The starting design was a 64-residue minibinder modelled against aspartate kinase from Pseudomonadota, whose sequence here may represent a single domain of the enzyme.

Target sequence: MAGAAGRRLSGETDLVTLIAAMRPVLHAARYRFETGHAAPPDAFAIIHEDEATTIIAPAPDGNWARISLSVHSSLSAVGLSAAIAKALADRGISANIVAGYYHDHIFVQWDKRHEAMSALHILSETKS

Starting binder sequence: VRLVPATAADVRDLEDLAQLDPDDPLARLLPPGARPHVLFRDADGEEYLSYSRGGEIYYARVER

Predicted starting complex, target first:
Amino acid sequence: MAGAAGRRLSGETDLVTLIAAMRPVLHAARYRFETGHAAPPDAFAIIHEDEATTIIAPAPDGNWARISLSVHSSLSAVGLSAAIAKALADRGISANIVAGYYHDHIFVQWDKRHEAMSALHILSETKS
Amino acid sequence: VRLVPATAADVRDLEDLAQLDPDDPLARLLPPGARPHVLFRDADGEEYLSYSRGGEIYYARVER
């Protein structure tokens, strides 16, 4: 029960439900991935790697856009990231997916942001 | 009001303004089987939208 109890508030696990309800949101800010020792106070993510710390943060000259999925997905859910990555890859769009506790976030090249949004809408339409 | 064909290049530098649902009045102007996606607006106030049809992405400019 302890493992099950720890997962009951963690979000949706059904793939068809997740895709149909994911509702992508495009954020207006540009983002940059960089490495450094000090993250700005508005950093989106700080990832400590063996080589150095990765910082993902808003930047006026950044080349990345952030798309967040509004659905609350479980960290244990299977297939959502694969479906997103495939839908974007089929259109030649590189996707960098960051799994938050509550939501997934997808970073795409800035110039591809609108096509990426359309691809995710199409993916959601094909499962509803 | 009518929709005039547009391209991905027309919206590339625009911010999305809103996501459209199928009940939006602009959706009624779309061809059969189309699903509206996003509304855009440029600096001059011209509006564009994106939509899908048959798994493909299309753009249109709103001509008022």

The binder lay across a largely helical surface of the target. Its first helix and the following loop made backbone hydrogen bonds, through V11, R12 and L14, to the target's R113 and H114. From the binder's third strand, F40 rested against target H114, while H37 lay against target S118, H121 and I122 and formed a hydrogen bond to E125. Binder S52, on the fourth strand, also met target I122 and E125, and binder I57, on the fifth, touched target R91, S118 and I122.

All structures and binding effects described here were computed, so they are plausible estimates rather than measurements. Each variant made one change to the current lead, the best design up to that point, and was compared with it.

## Variant 1: V11L

V11L enlarged a residue in the binder's first helix whose backbone formed a hydrogen bond to target H114. The variant was predicted to bind far worse than the starting design. It could not be placed reliably on the target, so any explanation is tentative, but the longer leucine may have been hard to accommodate where the helix approached the surface.

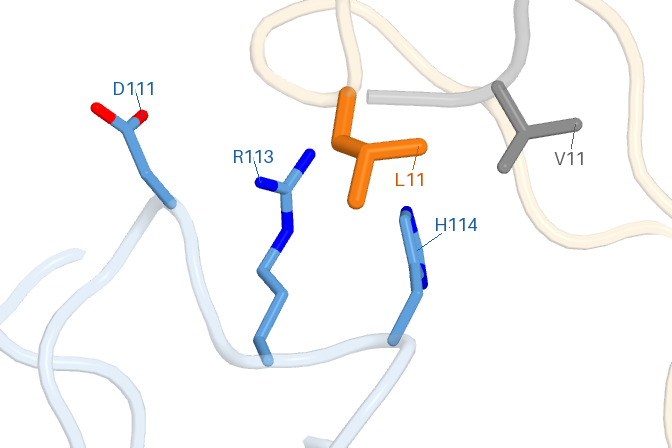
V11L laid onto the earlier design's pose, with the old side chain in gray, the new one in orange, and target D111, R113 and H114 in blue. Only one of the repeated predictions is pictured each time, with dashes for its possible hydrogen bonds; the text goes by what most predictions agree on, which may be fewer bonds.

## Variant 2: F40Y

F40Y added a hydroxyl to the third-strand ring that rested against target H114. Predicted binding was about the same, and the change was not kept. Tyrosine preserved the contact, and binder D16 gained a hydrogen bond to the same histidine without evident benefit. The two aromatic rings probably served much the same purpose.

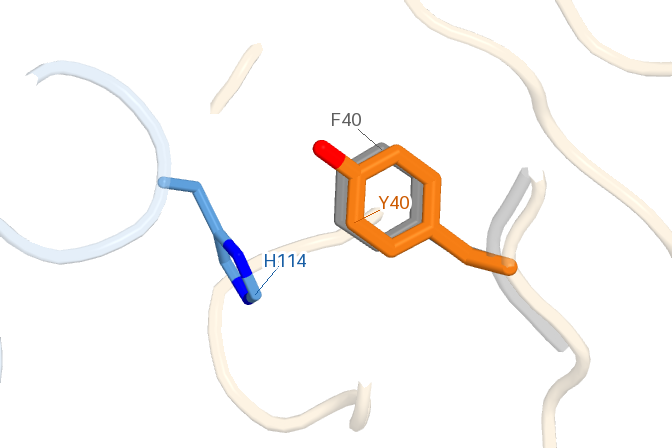
The binder's F40Y change beside target H114.

## Variant 3: E15D

In the loop after the binder's first helix, E15D shortened an acidic side chain that only grazed target H114. This variant was predicted to bind better and became the current lead. Aspartate made equally little contact, so the interface did not explain the gain. Holding the same charge on a shorter, less flexible side chain may have suited the loop's conformation.

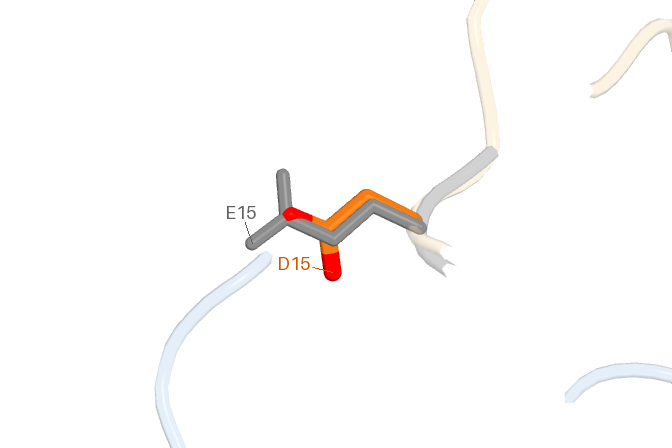
The binder's E15D change, with no target residue close enough to be drawn.

## Variant 4: F40Y

F40Y was tried again with D15 in place, replacing the phenylalanine that lay against target H114. Predicted binding was essentially unchanged, and the lead retained F40. The tyrosine still met H114, although binder H37 lost its contact with target I122. In both backgrounds, the hydroxyl appeared to be tolerated without adding anything useful.

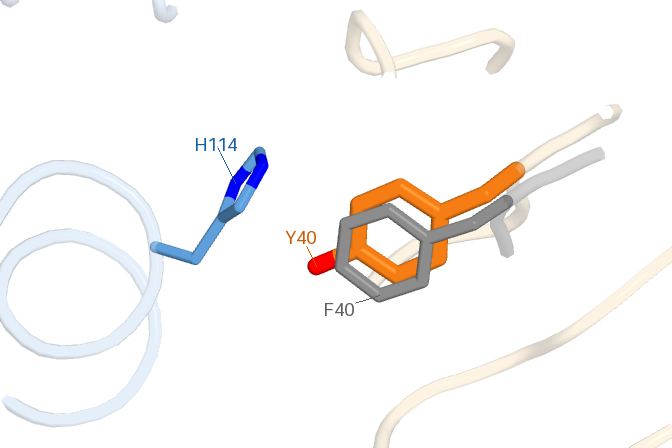
F40Y in the binder carrying D15, shown with target H114.

## Variant 5: I57F

I57F put an aromatic ring on the binder's fifth strand, where isoleucine had touched target R91, S118 and I122. The prediction was for far worse binding. Phenylalanine kept those partners and reached target E115, and binder R12 gained contact with target D111. However, binder H37 no longer packed against target S118 and I122, and binder D16 parted from target L26. The bulkier ring may have made room for itself at the expense of neighbouring packing.

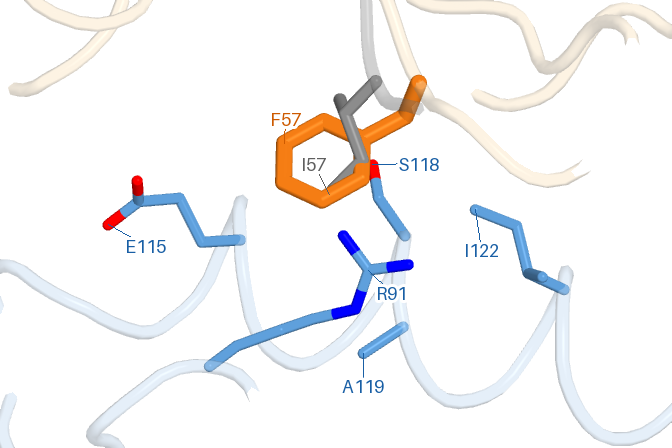
The binder's I57F change among target R91, E115, S118, A119 and I122.

## Variant 6: F40M

F40M exchanged the binder's ring beside target H114 for a flexible, sulfur-containing chain. The resulting design was predicted to bind worse. Methionine still touched H114, but the binder adopted a different pose. Since tyrosine had been tolerated, a flat aromatic face against the histidine probably helped to set the binder's orientation.

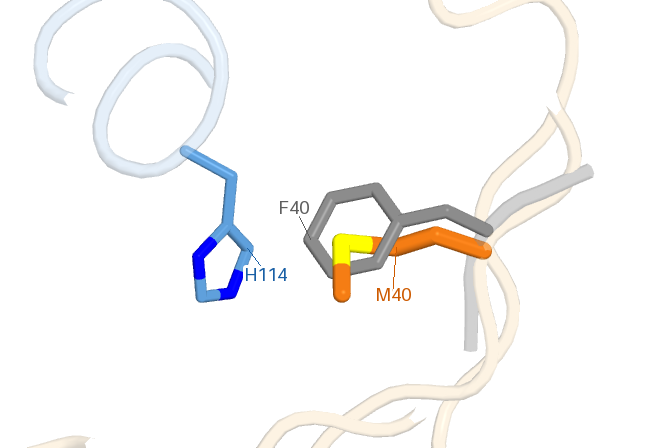
F40M beside target H114, with the old binder laid onto the new pose.

## Variant 7: I57V

I57V trimmed one carbon from the binder side chain that spanned target R91, S118 and I122. Binding was predicted to be worse than for the current lead. Valine retained S118 but reached neither R91 nor I122. As both residues are hydrophobic and beta-branched, the loss most likely reflected the shorter reach of valine.

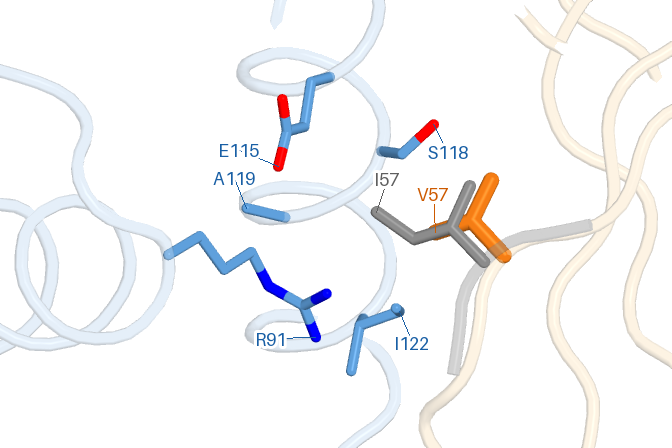
The binder's I57V change, with target R91, E115, S118, A119 and I122.

## Variant 8: H37T

H37T placed a small polar residue on the binder's third strand. In the current lead, H37 formed hydrogen bonds to target S118 and E125 and lay against S118, H121 and I122. The variant was predicted to bind far worse, and no dependable bound arrangement emerged. Threonine can form hydrogen bonds, but it was probably too short to bridge the same partners or cover the same surface.

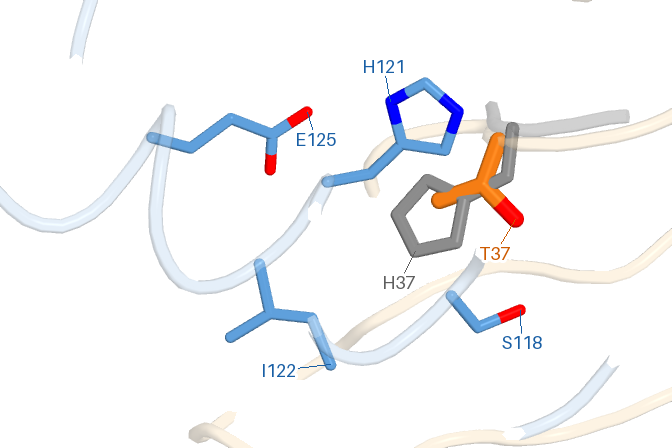
The binder's H37T change near target S118, H121, I122 and E125.

## Variant 9: I57K

With I57K, a positive charge replaced the binder's hydrophobic contact with target R91, S118 and I122. Far worse binding was predicted. The binder's position was too uncertain for new contacts to be assigned. Lysine might have been repelled by R91, and its flexible chain was presumably a poor substitute for compact packing against I122.

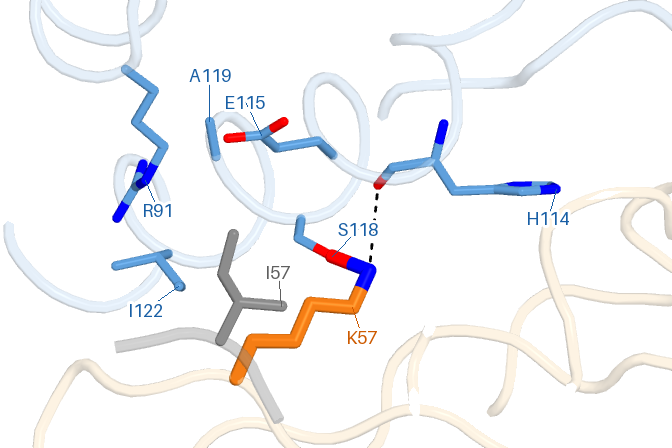
The binder's I57K change, with target R91, H114, E115, S118, A119 and I122.

## Variant 10: H37F

H37F kept a ring at binder position 37 but removed the nitrogens that allowed hydrogen bonding to target S118 and E125. This design was predicted to bind far worse and had no well-defined placement on the target. Taken with the threonine result, this suggested that the site needed both the shape of histidine and its polar atoms.

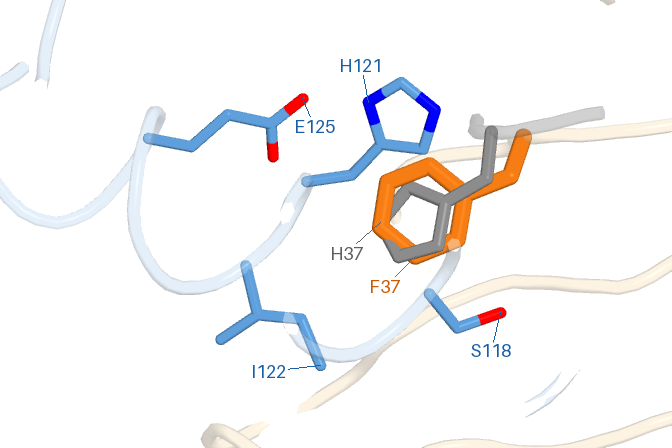
The binder's H37F change beside target S118, H121, I122 and E125.

## Variant 11: L17V

L17V altered a residue on the binder's second strand that had no consistent contact with the target. The variant was predicted to bind better, making E15D/L17V the current lead. Valine also lacked a persistent target partner in this model, leaving the gain unexplained by contacts. Beta-branched residues generally favor strands, so it may have steadied the binder's own fold.

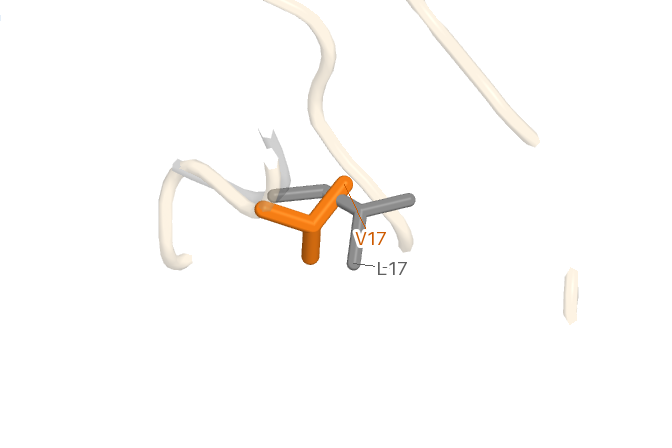
The binder's L17V change, with no target residue near enough to appear.

## Variant 12: I57W

I57W introduced the largest aromatic side chain where the binder's isoleucine met target R91, S118 and I122. Relative to the new lead, it was predicted to bind far worse. Tryptophan touched target S118, H121 and I122 but not R91. Although binder R35 gained a salt bridge to target E125, binder Q19 lost hydrogen bonds to target H121 and the P24 backbone, and binder H37 lost its packing against target S118. The large ring seemed to disturb the fit well beyond its own site.

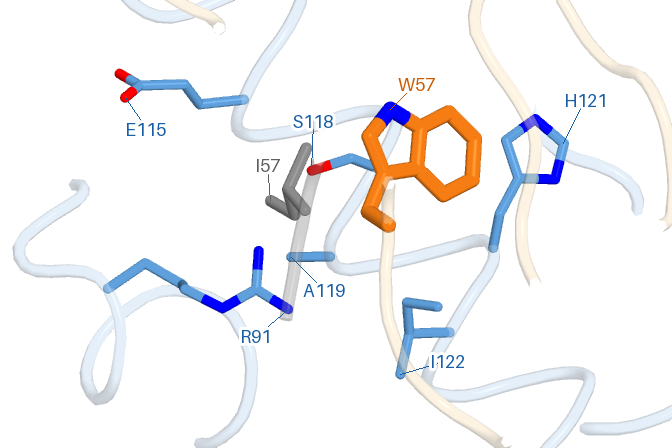
The binder's I57W change among target R91, E115, S118, A119, H121 and I122.

## Variant 13: I57F

I57F was repeated in the E15D/L17V binder, whose isoleucine still contacted target R91, S118 and I122. Once more the variant was predicted to bind far worse. Phenylalanine added target E115 to those contacts, while binder H37 again lost its packing against target S118 and I122. The recurrence supported the idea that bulk at position 57 interfered with the seating of H37.

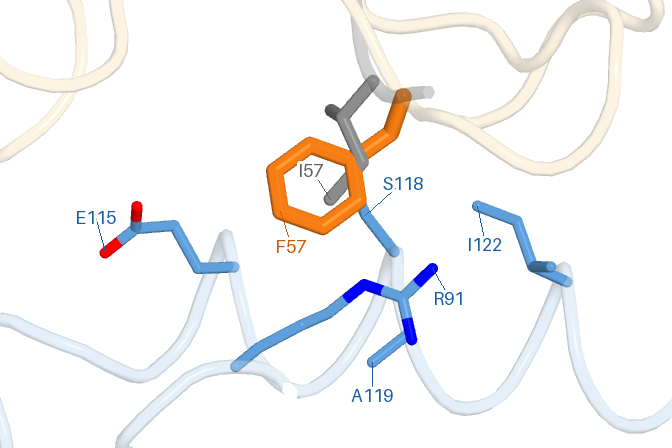
I57F in the E15D/L17V binder, with target R91, E115, S118, A119 and I122.

## Variant 14: L14M

L14M changed a binder loop residue whose backbone formed hydrogen bonds to target R113 and H114. The methionine version was predicted to bind worse. Those bonds persisted, so the contacts offered no direct explanation. The branched shape of leucine may have supported the loop better than the more flexible methionine did.

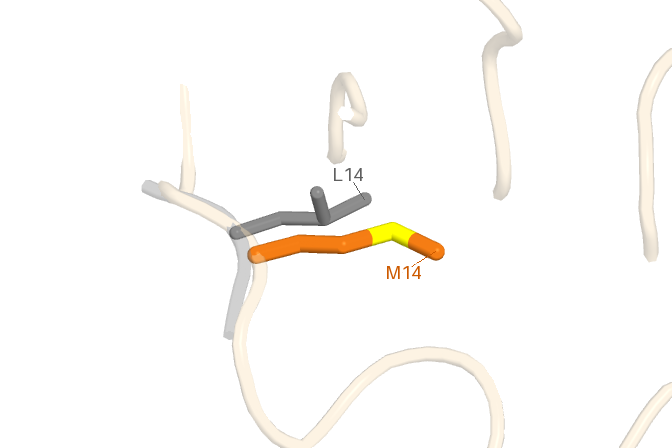
The binder's L14M change, with no target residue within drawing distance.

## Variant 15: H37F

H37F was revisited with V17 present, again replacing the binder histidine that bonded to target S118 and E125 and touched H121 and I122. As before, the prediction was for far worse binding, with no trustworthy pose. A nonpolar ring would probably have left the serine hydroxyl and glutamate carboxylate without their shared hydrogen-bonding partner.

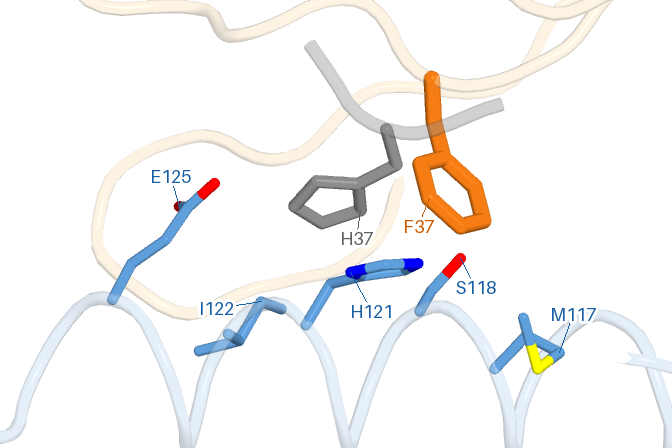
The binder's H37F change, with target M117, S118, H121, I122 and E125.

## Variant 16: L14F

L14F brought an aromatic ring into the binder loop, at the residue whose backbone engaged target R113 and H114. It was predicted to bind far worse, and the complex could not be modelled with confidence. Both replacements for leucine were hydrophobic, which suggested that its particular shape mattered, perhaps in positioning the backbone that faced the target.

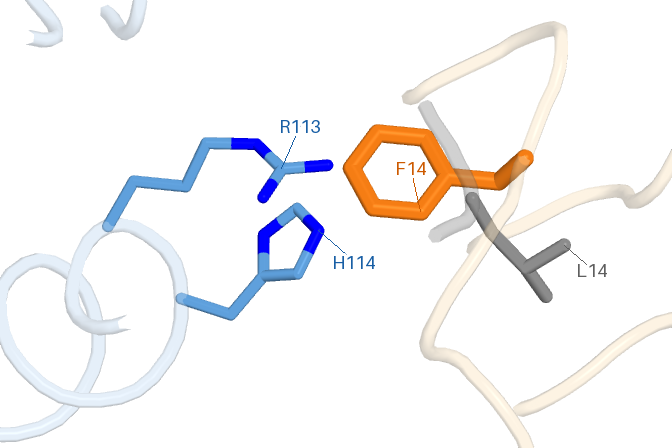
L14F laid onto the earlier design's pose, beside target R113 and H114.

## Variant 17: I57N

I57N substituted a polar amide of similar size for the binder isoleucine lying across target R91, S118 and I122. Binding was predicted to be far worse. Asparagine touched S118 and formed a hydrogen bond to it, but lost R91 and I122. Binder H37 also lost packing against target S118 and I122, and binder Q19 lost its bond to target H121. The new polar interaction apparently could not replace the hydrophobic fit.

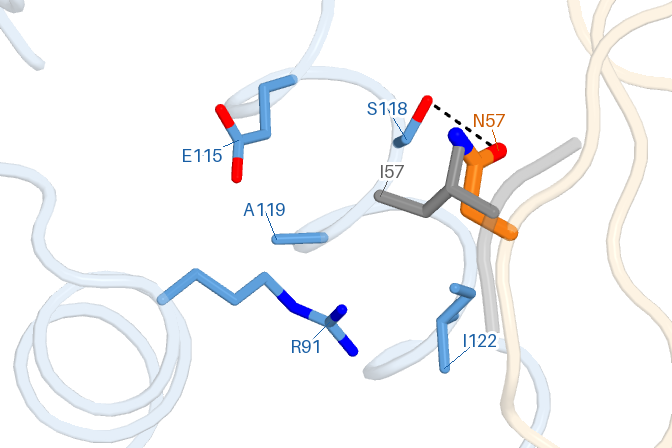
The binder's I57N change near target R91, E115, S118, A119 and I122.

## Variant 18: V38F

V38F enlarged a residue on the binder's third strand that only brushed target H121. The variant was predicted to bind better and became the current lead. Phenylalanine lay against target M117 and H121, probably covering surface that valine could not reach. Elsewhere, binder R12 gained contact with target D111 and binder D15 formed a salt bridge with target R113. These gains appeared to outweigh the loss of hydrogen bonds from binder Q19 to target H121 and the P24 backbone.

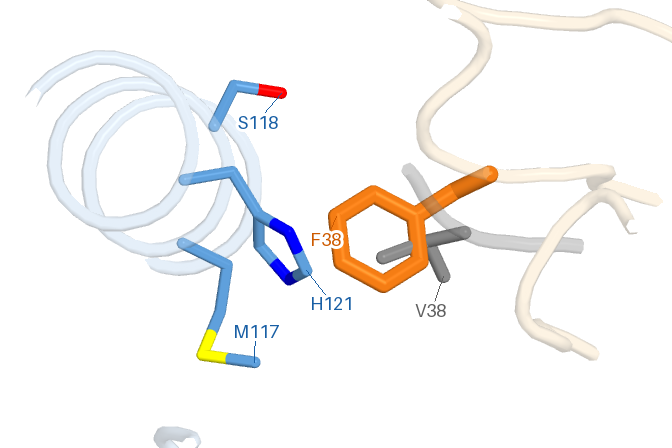
The binder's V38F change beside target M117, S118 and H121.

## Variant 19: I57W

I57W was tested in the binder carrying F38, where isoleucine continued to touch target R91, S118 and I122. Here too it was predicted to bind far worse. Tryptophan kept S118 and I122 but lost R91, while binder H37 lost its hydrogen bond to target S118 and its packing against S118 and I122. The added packing from F38 evidently did not compensate for an oversized residue at position 57.

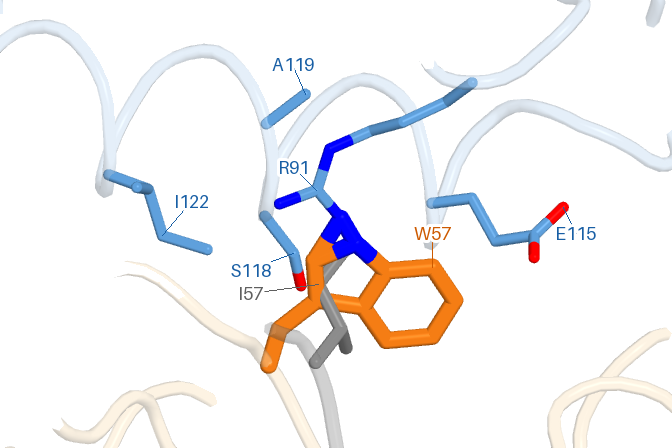
I57W in the binder carrying F38, with target R91, E115, S118, A119 and I122.

## The final design and the target's preferences

The best design overall was E15D/L17V/V38F, which had a confidently modelled interface and was predicted to bind far better than the starting design.

Final binder sequence: VRLVPATAADVRDLDDVAQLDPDDPLARLLPPGARPHFLFRDADGEEYLSYSRGGEIYYARVER

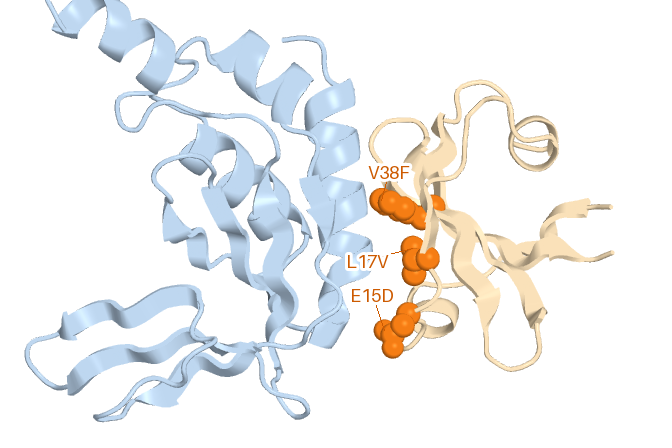
The whole final complex, with the target in pale blue, the binder in pale orange and the side chains that differ from the start as orange spheres.

The predictions favored a binder that fitted closely along the target's helical surface from H114 to E125. At binder position 37 they favored histidine, which combined ring packing with hydrogen bonds to target S118 and E125; neither threonine nor phenylalanine could replace it. At binder position 57 they favored isoleucine, spanning target R91, S118 and I122. Shortening it to valine was costly, and aromatic, charged or amide replacements were much more so.

Aromatic side chains were favored at binder position 38, with phenylalanine against target M117 and H121, and at position 40, where phenylalanine or tyrosine suited target H114 better than methionine. Near the backbone hydrogen bonds to target R113 and H114, the predictions favored keeping binder V11 and L14 over the longer or bulkier residues tried. They also favored the shorter binder residues D15 and V17, which in the final model met target R113 and H114 respectively, although neither contact accounted for the gain when the change was first made. Across the series, the predictions argued against adding contacts at the expense of the packing around binder H37 and I57.